Nanobody substitutions against an N-acetyltransferase

The target is an N-acetyltransferase from Hyphomicrobiales: MNITHEEQPAGGRYIVDIDGHVAEMTYTRKSPELISIDHTGVPDALRGKGIAQALAEFAVKQARSGGWKIIPRCSFFQAQVERHPDWQDIVSR

The starting nanobody, numbered sequentially along its chain: QWQLVESGGGLVQAGGSLRLSCTASGFTVSDHSMGWYRQTAGNEREWVAFILRSGITLYADSVKGRFTISRDNAKNTVYLQMNSLKPEDTAVYYCAAGAPGKGSLSWGQGTPVTVSS

Here is the predicted structure of the unmutated complex.
């Protein structure tokens, strides 16, 4: 699964594009140490393929290597955090 | 073992310039987000400028237009060029780097900067 990253100083999104169908996870950057994950969107054509989970895992990898923490504002990401005790080191309020 | 060593701090008159350097060992600077924080007595460290792995630069509003962060991969060094310095810029400046696998920062020991009026 190929995840691309659109990045700007104020935020960005993690993207999976399959045949023109675009799944995304969007975030706002609060500081070098902090982002919030605000939205996860998977079109109907891409449902049932584990894409939203892959986007969440990618976001966690980026936070670990980049040195920031994540505020889980998106309900999907909140649920993923509850299911991943090993992510608590990168989760912020 | 990761190390960050800051240099270039000192005393400078208001309106002057300084360039801070942060040399890394044990890791490659371009593989991590890196930048600068500053701290005054009795206050928490505040971020000043950062360069992300992608090369995107971030600046605090208080320094935007006056400070420039850059990276020299051949020297494994990150610089902070500080122009038009104000007495309010007086602080201890810390280099910081994103630590792999932790979601946290590694820190240098700090270099003091004093801007006199």
């Amino acid at each position: 699964m190929n995840i691309t990253h659109e990045e700007q100083p104020a935020g960005g999104r993690y993207i999976v594009d399959i045949d023109g169908h675009v799944a995304e996870m969007t975030y706002t950057r609060k500081s070098p140490e902090l982002i919030s994950i605000d939205h996860t969107g998977v079109p109907d054509a891409l449902r049932g393929k584990g894409i939203a989970q892959a986007l969440a895992e990618f976001a966690v990898k980026q936070a670990r290597s980049g040195g920031w923490k994540i505020i889980p504002r998106c309900s999907f990401f909140q649920a993923q955090v509850e299911r991943h005790p090993d992510w608590q080191d990168i989760v912020s309020r | 073992q990761w190390q960050l060593v800051e240099s270039g701090g000192g005393l400078v008159q208001a309106g002057g310039s300084l360039r801070l350097s942060c040399t890394a060992s044990g890791f490659t600077v371009s593989d991590h987000s890196m930048g600068w924080y500053r701290q005054t007595a009795g206050n928490e460290r505040e971020w000043v400028a950062f360069i992300l792995r992608s090369g995107i630069t971030l600046y605090a509003d208080s320094v935007k237009g006056r400070f420039t962060i850059s990276r020299d991969n051949a020297k494994n060094t990150v610089y902070l060029q500080m122009n038009s310095l104000k007495p309010e810029d007086t602080a201890v400046y810390y280099c910081a780097a994103g630590a792999p696998g932790k979601g946290s920062l590694s820190w240098g020991q700090g270099t003091p900067v004093t801007v006199s009026s």

Every structure and binding outcome here is computed, and none is measured.

1. H32A changes a CDR1 histidine with no lasting target contact, and S54N a CDR2 serine hydrogen-bonded to target Glu7. Where is this variant predicted to land relative to the start? Far below it, so the start remains the current lead. No reliable binding position emerges. The longer asparagine may spoil the Glu7 bond, but the two substitutions cannot be judged separately.

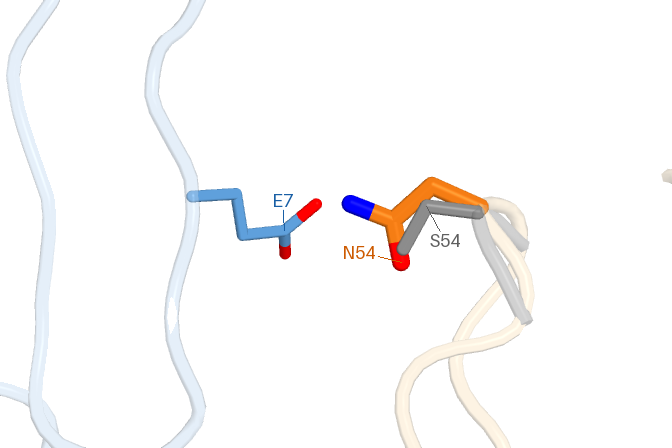
S54N near target Glu7, laid onto the earlier pose, with the old side chain gray, the new one orange and the target blue. Here and below, any dashes link polar atoms that lie close in one sampled model; only those that persist from model to model count as bonds in the text.

2. The binder's Ser33 hydrogen-bonds to the target's Gly66 backbone, Leu58 rests on target Pro9, Arg29 and Pro32, and Ala99 grazes target Arg64 and Gly67. Which should bind more strongly, S33K/L58D/A99T or the current lead? The lead is predicted far stronger, and the variant's placement is uncertain. Putting a charged aspartate against two prolines is one plausible cause.

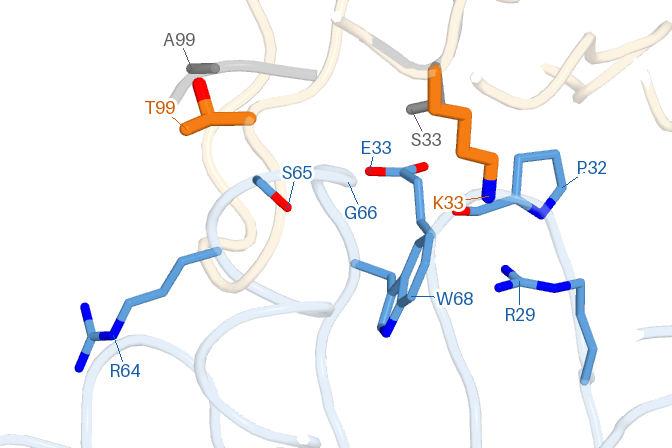
S33K and A99T on the earlier pose, near target Glu33, Arg64 and Gly66.

3. Is binding likely to be reinforced by F50W, at a ring lying against target Pro32, plus G103F, at a glycine skimming target Gly67, Trp68 and Lys69? No, it is predicted to be badly undermined, with no convincing complex. Both substitutions add bulk, so either could crowd the interface.

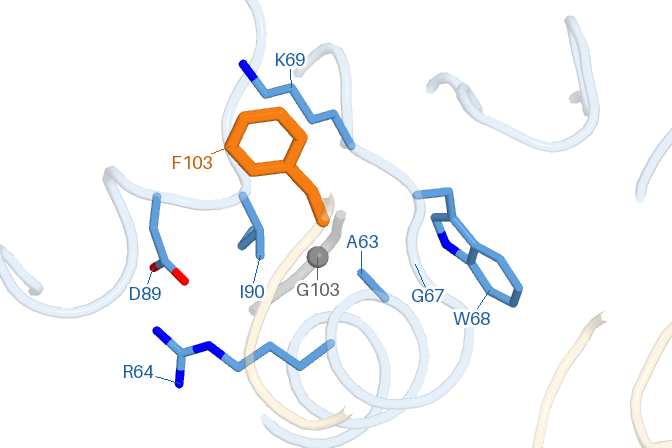
G103F near target Gly67, Trp68 and Lys69.

4. The binder's Ser33 bonds to the target's Gly66 backbone, Ile56 covers target Glu7, Gln8 and Pro9, and Pro100 brushes target Arg64 and Ser65. Gain, loss or no change from S33R/I56L/P100A? A predicted gain, and all three carry forward. Arg33 lies against target Glu33 and Gly67 and hydrogen-bonds to the Gly66 and Gly67 backbones. Leu56 keeps isoleucine's partners, Ala100 settles on target Ser65, and the binder's Arg53 adds a bond to that serine's backbone. Arginine's reach and hydrogen-bond donors may suit this exposed backbone, though its contribution is not isolated.

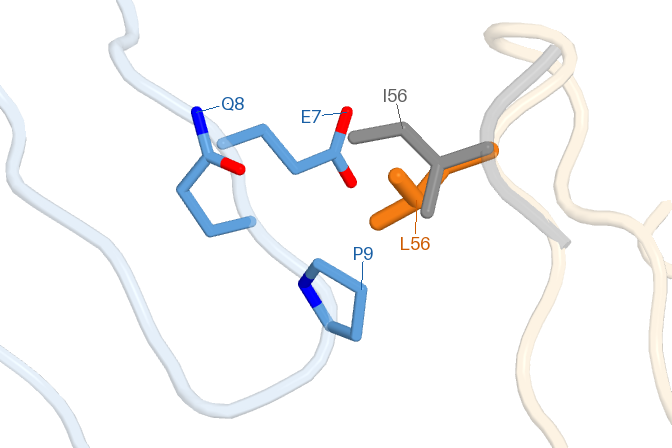
I56L beside target Glu7, Gln8 and Pro9.

5. L56V shortens the leucine lying across target Glu7, Gln8 and Pro9. Is predicted binding stronger or weaker? Neither; it is about equal, and leucine stays. Valine loses Gln8 but keeps Glu7 and Pro9, while contacts around target Ser65 to Gly67 reshuffle. A smaller aliphatic side chain apparently covers enough of this patch.

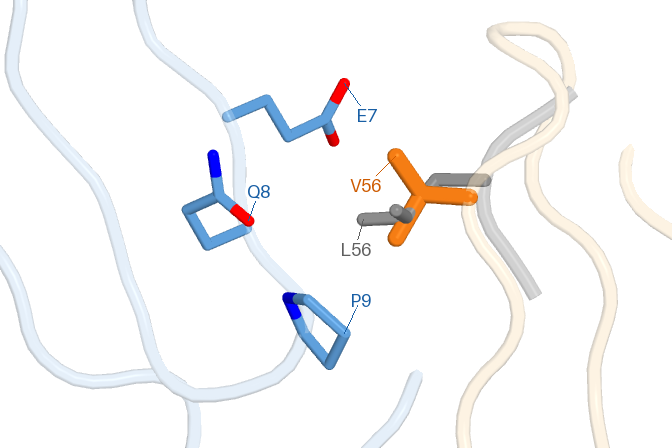
L56V beside target Glu7, Gln8 and Pro9.

6. G103A adds a methyl group at a CDR3 position with no persistent target contact. Where does it land against the current lead? Above it in the predictions, so it is kept. Ala103 has no steady partner either. The binder's Gly101 gains a backbone hydrogen bond with target Ser65, while other contacts with Ser65 and Gly67 disappear. Step 5 shows similar shifts without benefit, so contacts do not explain this result. Alanine may stiffen the loop.

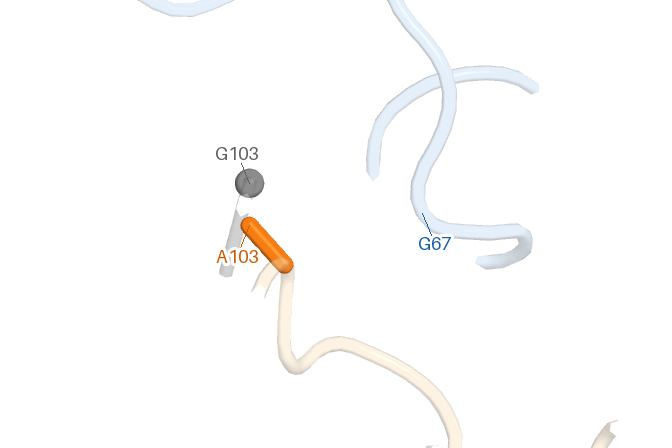
G103A near target Gly67.

7. The binder's Leu56 spans target Glu7 to Pro9, and Ala100 now only grazes target Ser65. Which ranks higher, L56H/A100N or the current lead? The lead is expected to bind far more strongly, and the variant finds no dependable fit. Histidine's polar ring may be a poor replacement for leucine, though Asn100 could also contribute.

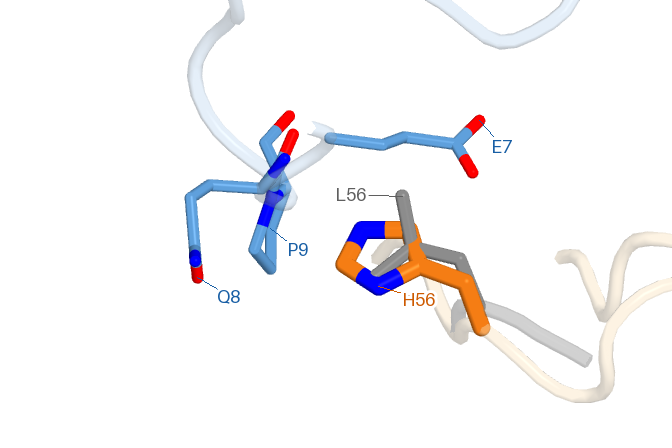
L56H on the earlier pose, beside target Glu7, Gln8 and Pro9.

8. Is F50W alone, enlarging the ring that meets target Pro32, likely to reinforce the interaction? No, predicted binding falls sharply. The variant cannot be placed with confidence, suggesting that the space beside Pro32 fits a phenyl ring but not an indole. This substitution would suffice to explain step 3.

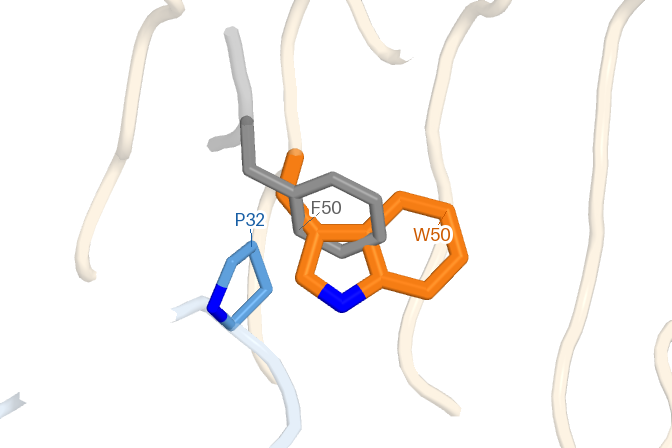
F50W beside target Pro32.

9. The binder's Thr57 and Leu105 lightly touch target Pro9 and Glu33 respectively, and its Gly101 shares a backbone hydrogen bond with target Ser65. Gain, loss or no change from T57R/G101A/L105F? A predicted loss. Arg57 stays peripheral, Phe105 presses on target Glu33, and the binder's Arg33 and Ala100 regain contacts, but the bond from position 101 disappears. It may need a backbone shape that favors glycine, although any of the three substitutions could be responsible.

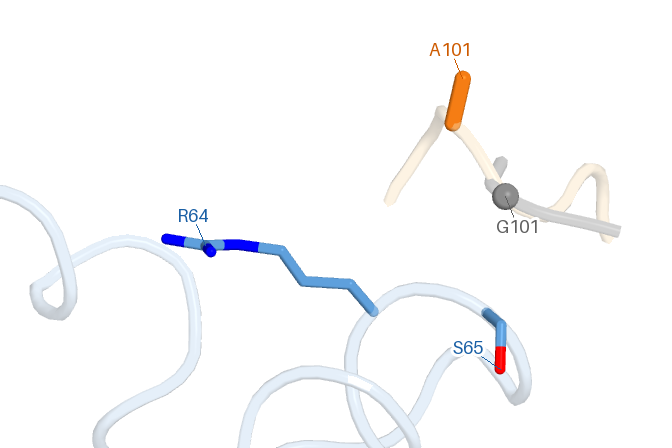
G101A near target Arg64 and Ser65.

10. T57D alters a threonine at the edge of target Pro9, and L58R the leucine seated on target Pro9, Arg29 and Pro32. Stronger or weaker? Much weaker, as modelled. Asp57 remains marginal, and the nanobody shifts. Arg58 meets target Pro9 and Ala10 and bonds to the Arg29 backbone, but leaves Pro32. The binder's Arg33 gains backbone bonds while Gly101 loses its own. New hydrogen bonds may not make up for leucine's nonpolar fit.

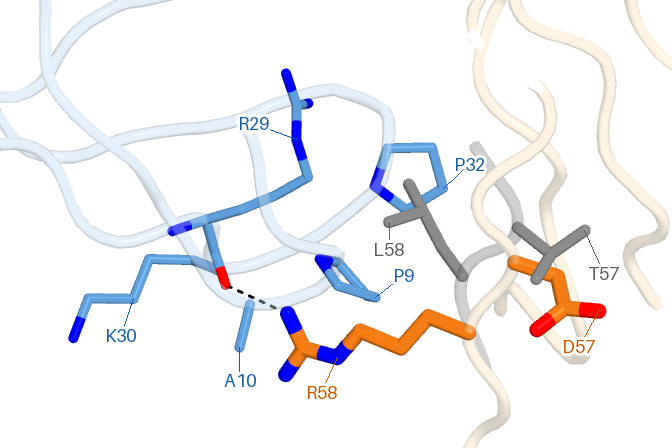
L58R and T57D near target Pro9, Ala10, Arg29 and Pro32.

11. The binder's Leu52 skims target Glu7, Arg29 and Trp68, while Leu56 and Leu58 cover target Glu7 to Pro9, Arg29 and Pro32. Where does L52F/L56I/L58V land? Far below the current lead in predicted binding. Phe52 presses against target Arg29, Pro32 and Trp68, Ile56 keeps the same partners, and Val58 loses target Arg29. Since isoleucine already serves at 56 in the start, crowding at 52 or lost reach at 58 seems the likelier cause.

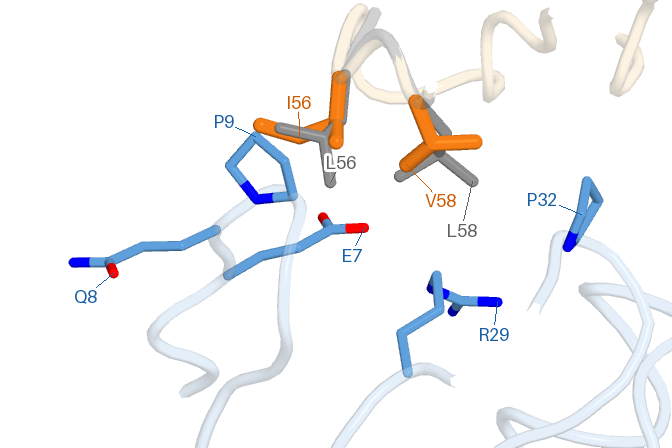
L56I and L58V beside target Glu7, Gln8, Pro9, Arg29 and Pro32.

12. R33Y/L56N/L58M replaces the arginine resting on target Gly66 and both leucines flanking target Pro9. Which binds more strongly, this variant or the current lead? The lead, by a wide computed margin. No trustworthy complex forms, so contacts cannot show which substitution matters most.

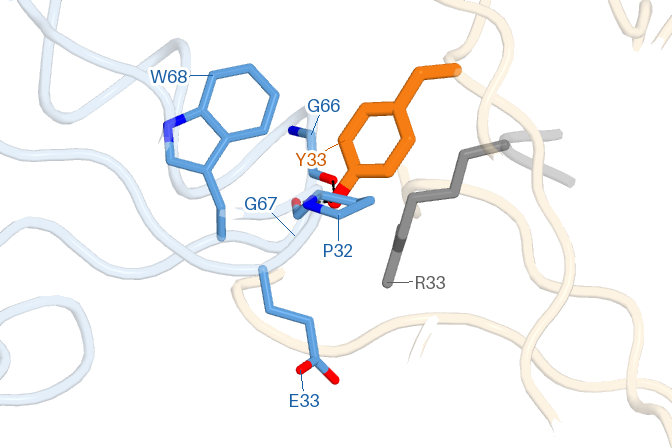
R33Y near target Pro32, Glu33, Gly66, Gly67 and Trp68.

13. L56D and L58G replace the leucines covering target Glu7 to Pro9, Arg29 and Pro32, while A99N changes an alanine with no regular partner. Is binding likely to be reinforced? No, it is expected to suffer severely, and the bound position is unresolved. Aspartate could repel target Glu7, and glycine leaves no side chain to cover the prolines.

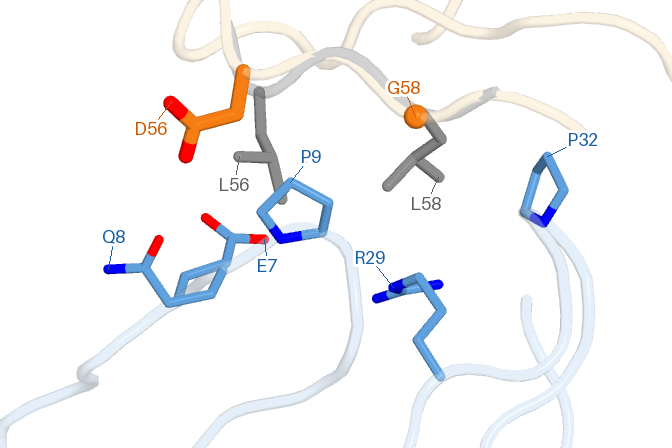
L56D and L58G on the earlier pose, near target Glu7, Pro9, Arg29 and Pro32.

14. Gain, loss or no change from L56N alone, at the leucine over target Glu7, Gln8 and Pro9? A large predicted loss, with no reliable placement. Asparagine is close to leucine in size, and the smaller valine is tolerated, so polarity is the likely problem. The patch probably presents its proline ring and side-chain carbons to the binder.

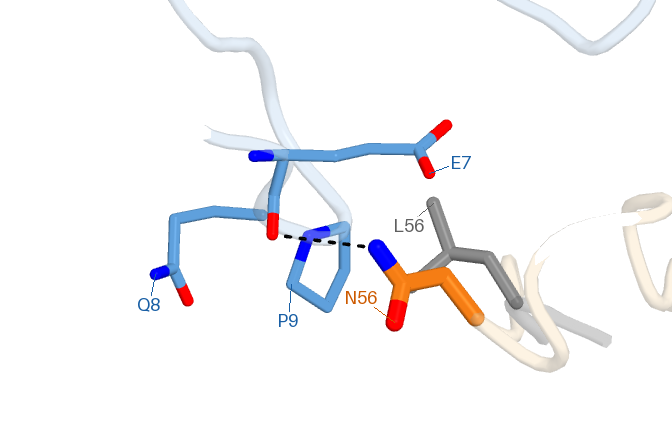
L56N beside target Glu7, Gln8 and Pro9.

15. R53L removes an arginine hydrogen-bonded to target Ser65, and T57V changes the threonine grazing target Pro9. Stronger or weaker? Predicted binding is much stronger, and both join the current lead. Leu53 only brushes target Ser65 and Gly66, and Val57 stays marginal, but the binder's Leu52 now sits against target Pro32. CDR2 may settle more snugly, though these modest changes hardly explain so large a gain, and neither substitution is tested alone.

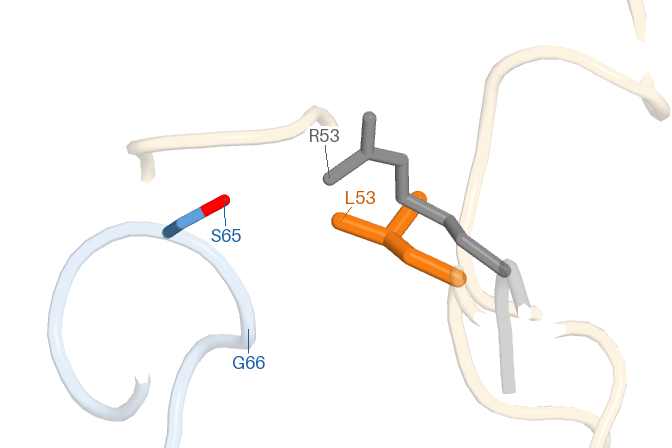
R53L near target Ser65 and Gly66.

16. L56D/L58G/K102N changes the two leucines around target Pro9 and a lysine just reaching target Arg64 and Gly67. Where does it land against the current lead? It is predicted far below, without a credible complex. As in step 13, stripping away CDR2's nonpolar surface is the probable reason.

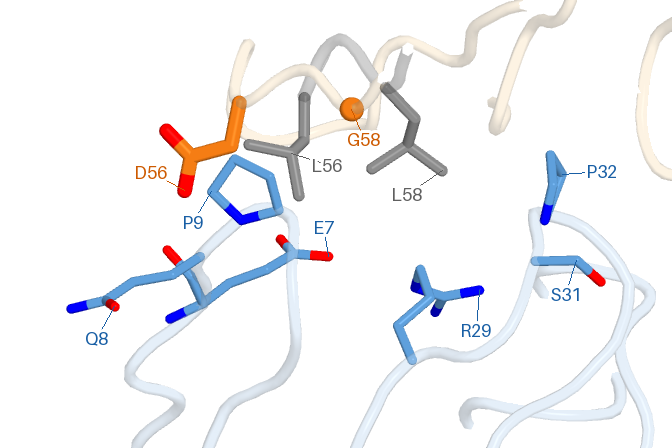
L56D and L58G near target Glu7, Pro9, Arg29 and Pro32.

17. R33Y alone replaces the arginine that leans on target Gly66 and hydrogen-bonds to its backbone. Which binds more strongly, the variant or the current lead? The lead is modelled as far stronger. Tyr33 lies against target Gly66 and Gly67 without that bond, although the binder's Gly101 gains a backbone bond with target Arg64. A rigid ring apparently cannot stand in for arginine's flexible hydrogen-bond donor.

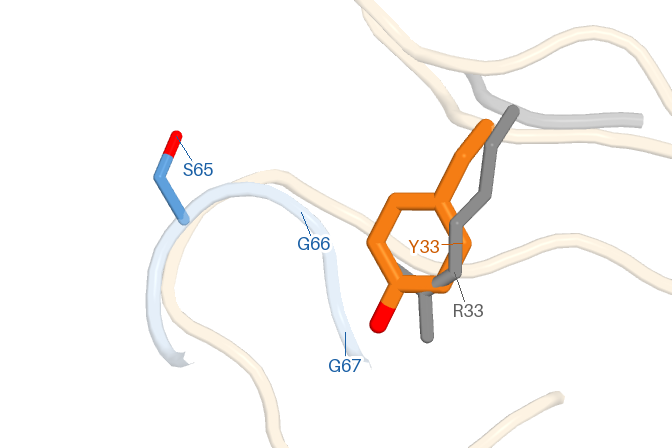
R33Y near target Ser65, Gly66 and Gly67.

The best design overall comes from step 15, carries S33R, R53L, I56L, T57V, P100A and G103A, and is predicted to bind far better than the start: QWQLVESGGGLVQAGGSLRLSCTASGFTVSDHRMGWYRQTAGNEREWVAFILLSGLVLYADSVKGRFTISRDNAKNTVYLQMNSLKPEDTAVYYCAAGAAGKASLSWGQGTPVTVSS

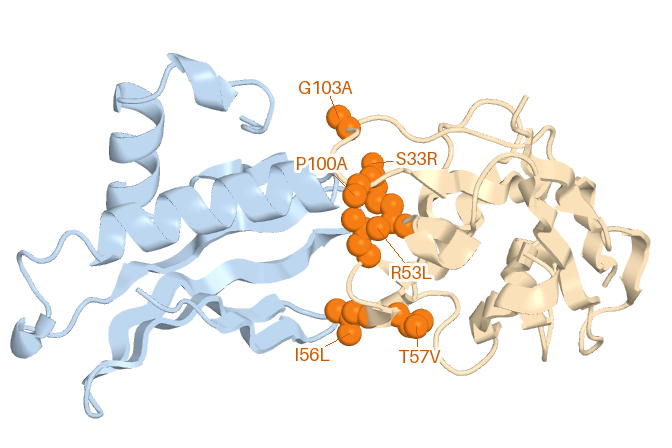
The final complex, with the target pale blue, the binder pale orange and side chains that differ from the start as orange spheres.

Against this target, the predictions favor a nonpolar CDR2 surface over two prolines. The binder's Phe50 and Leu52 meet target Pro32, Leu58 bridges target Pro9, Arg29 and Pro32, and an aliphatic residue at 56, with leucine and valine about equal, covers target Glu7 and Pro9. Leu53 and Val57 are favored as a pair, as is alanine over glycine at 103.

Around that surface, the favored design hydrogen-bonds through Arg33 to the target's Gly66 backbone, Ser54 to target Glu7, and the Gly101 backbone to target Ser65. Framework Tyr37 bonds to target Glu33 and Trp47 rests on target Ser31 and Pro32, though neither is varied.

The predictions argue most clearly against tryptophan at 50, asparagine at 56 and tyrosine at 33. Every replacement of Leu58, and histidine or aspartate at 56, also fares badly, though always alongside other substitutions.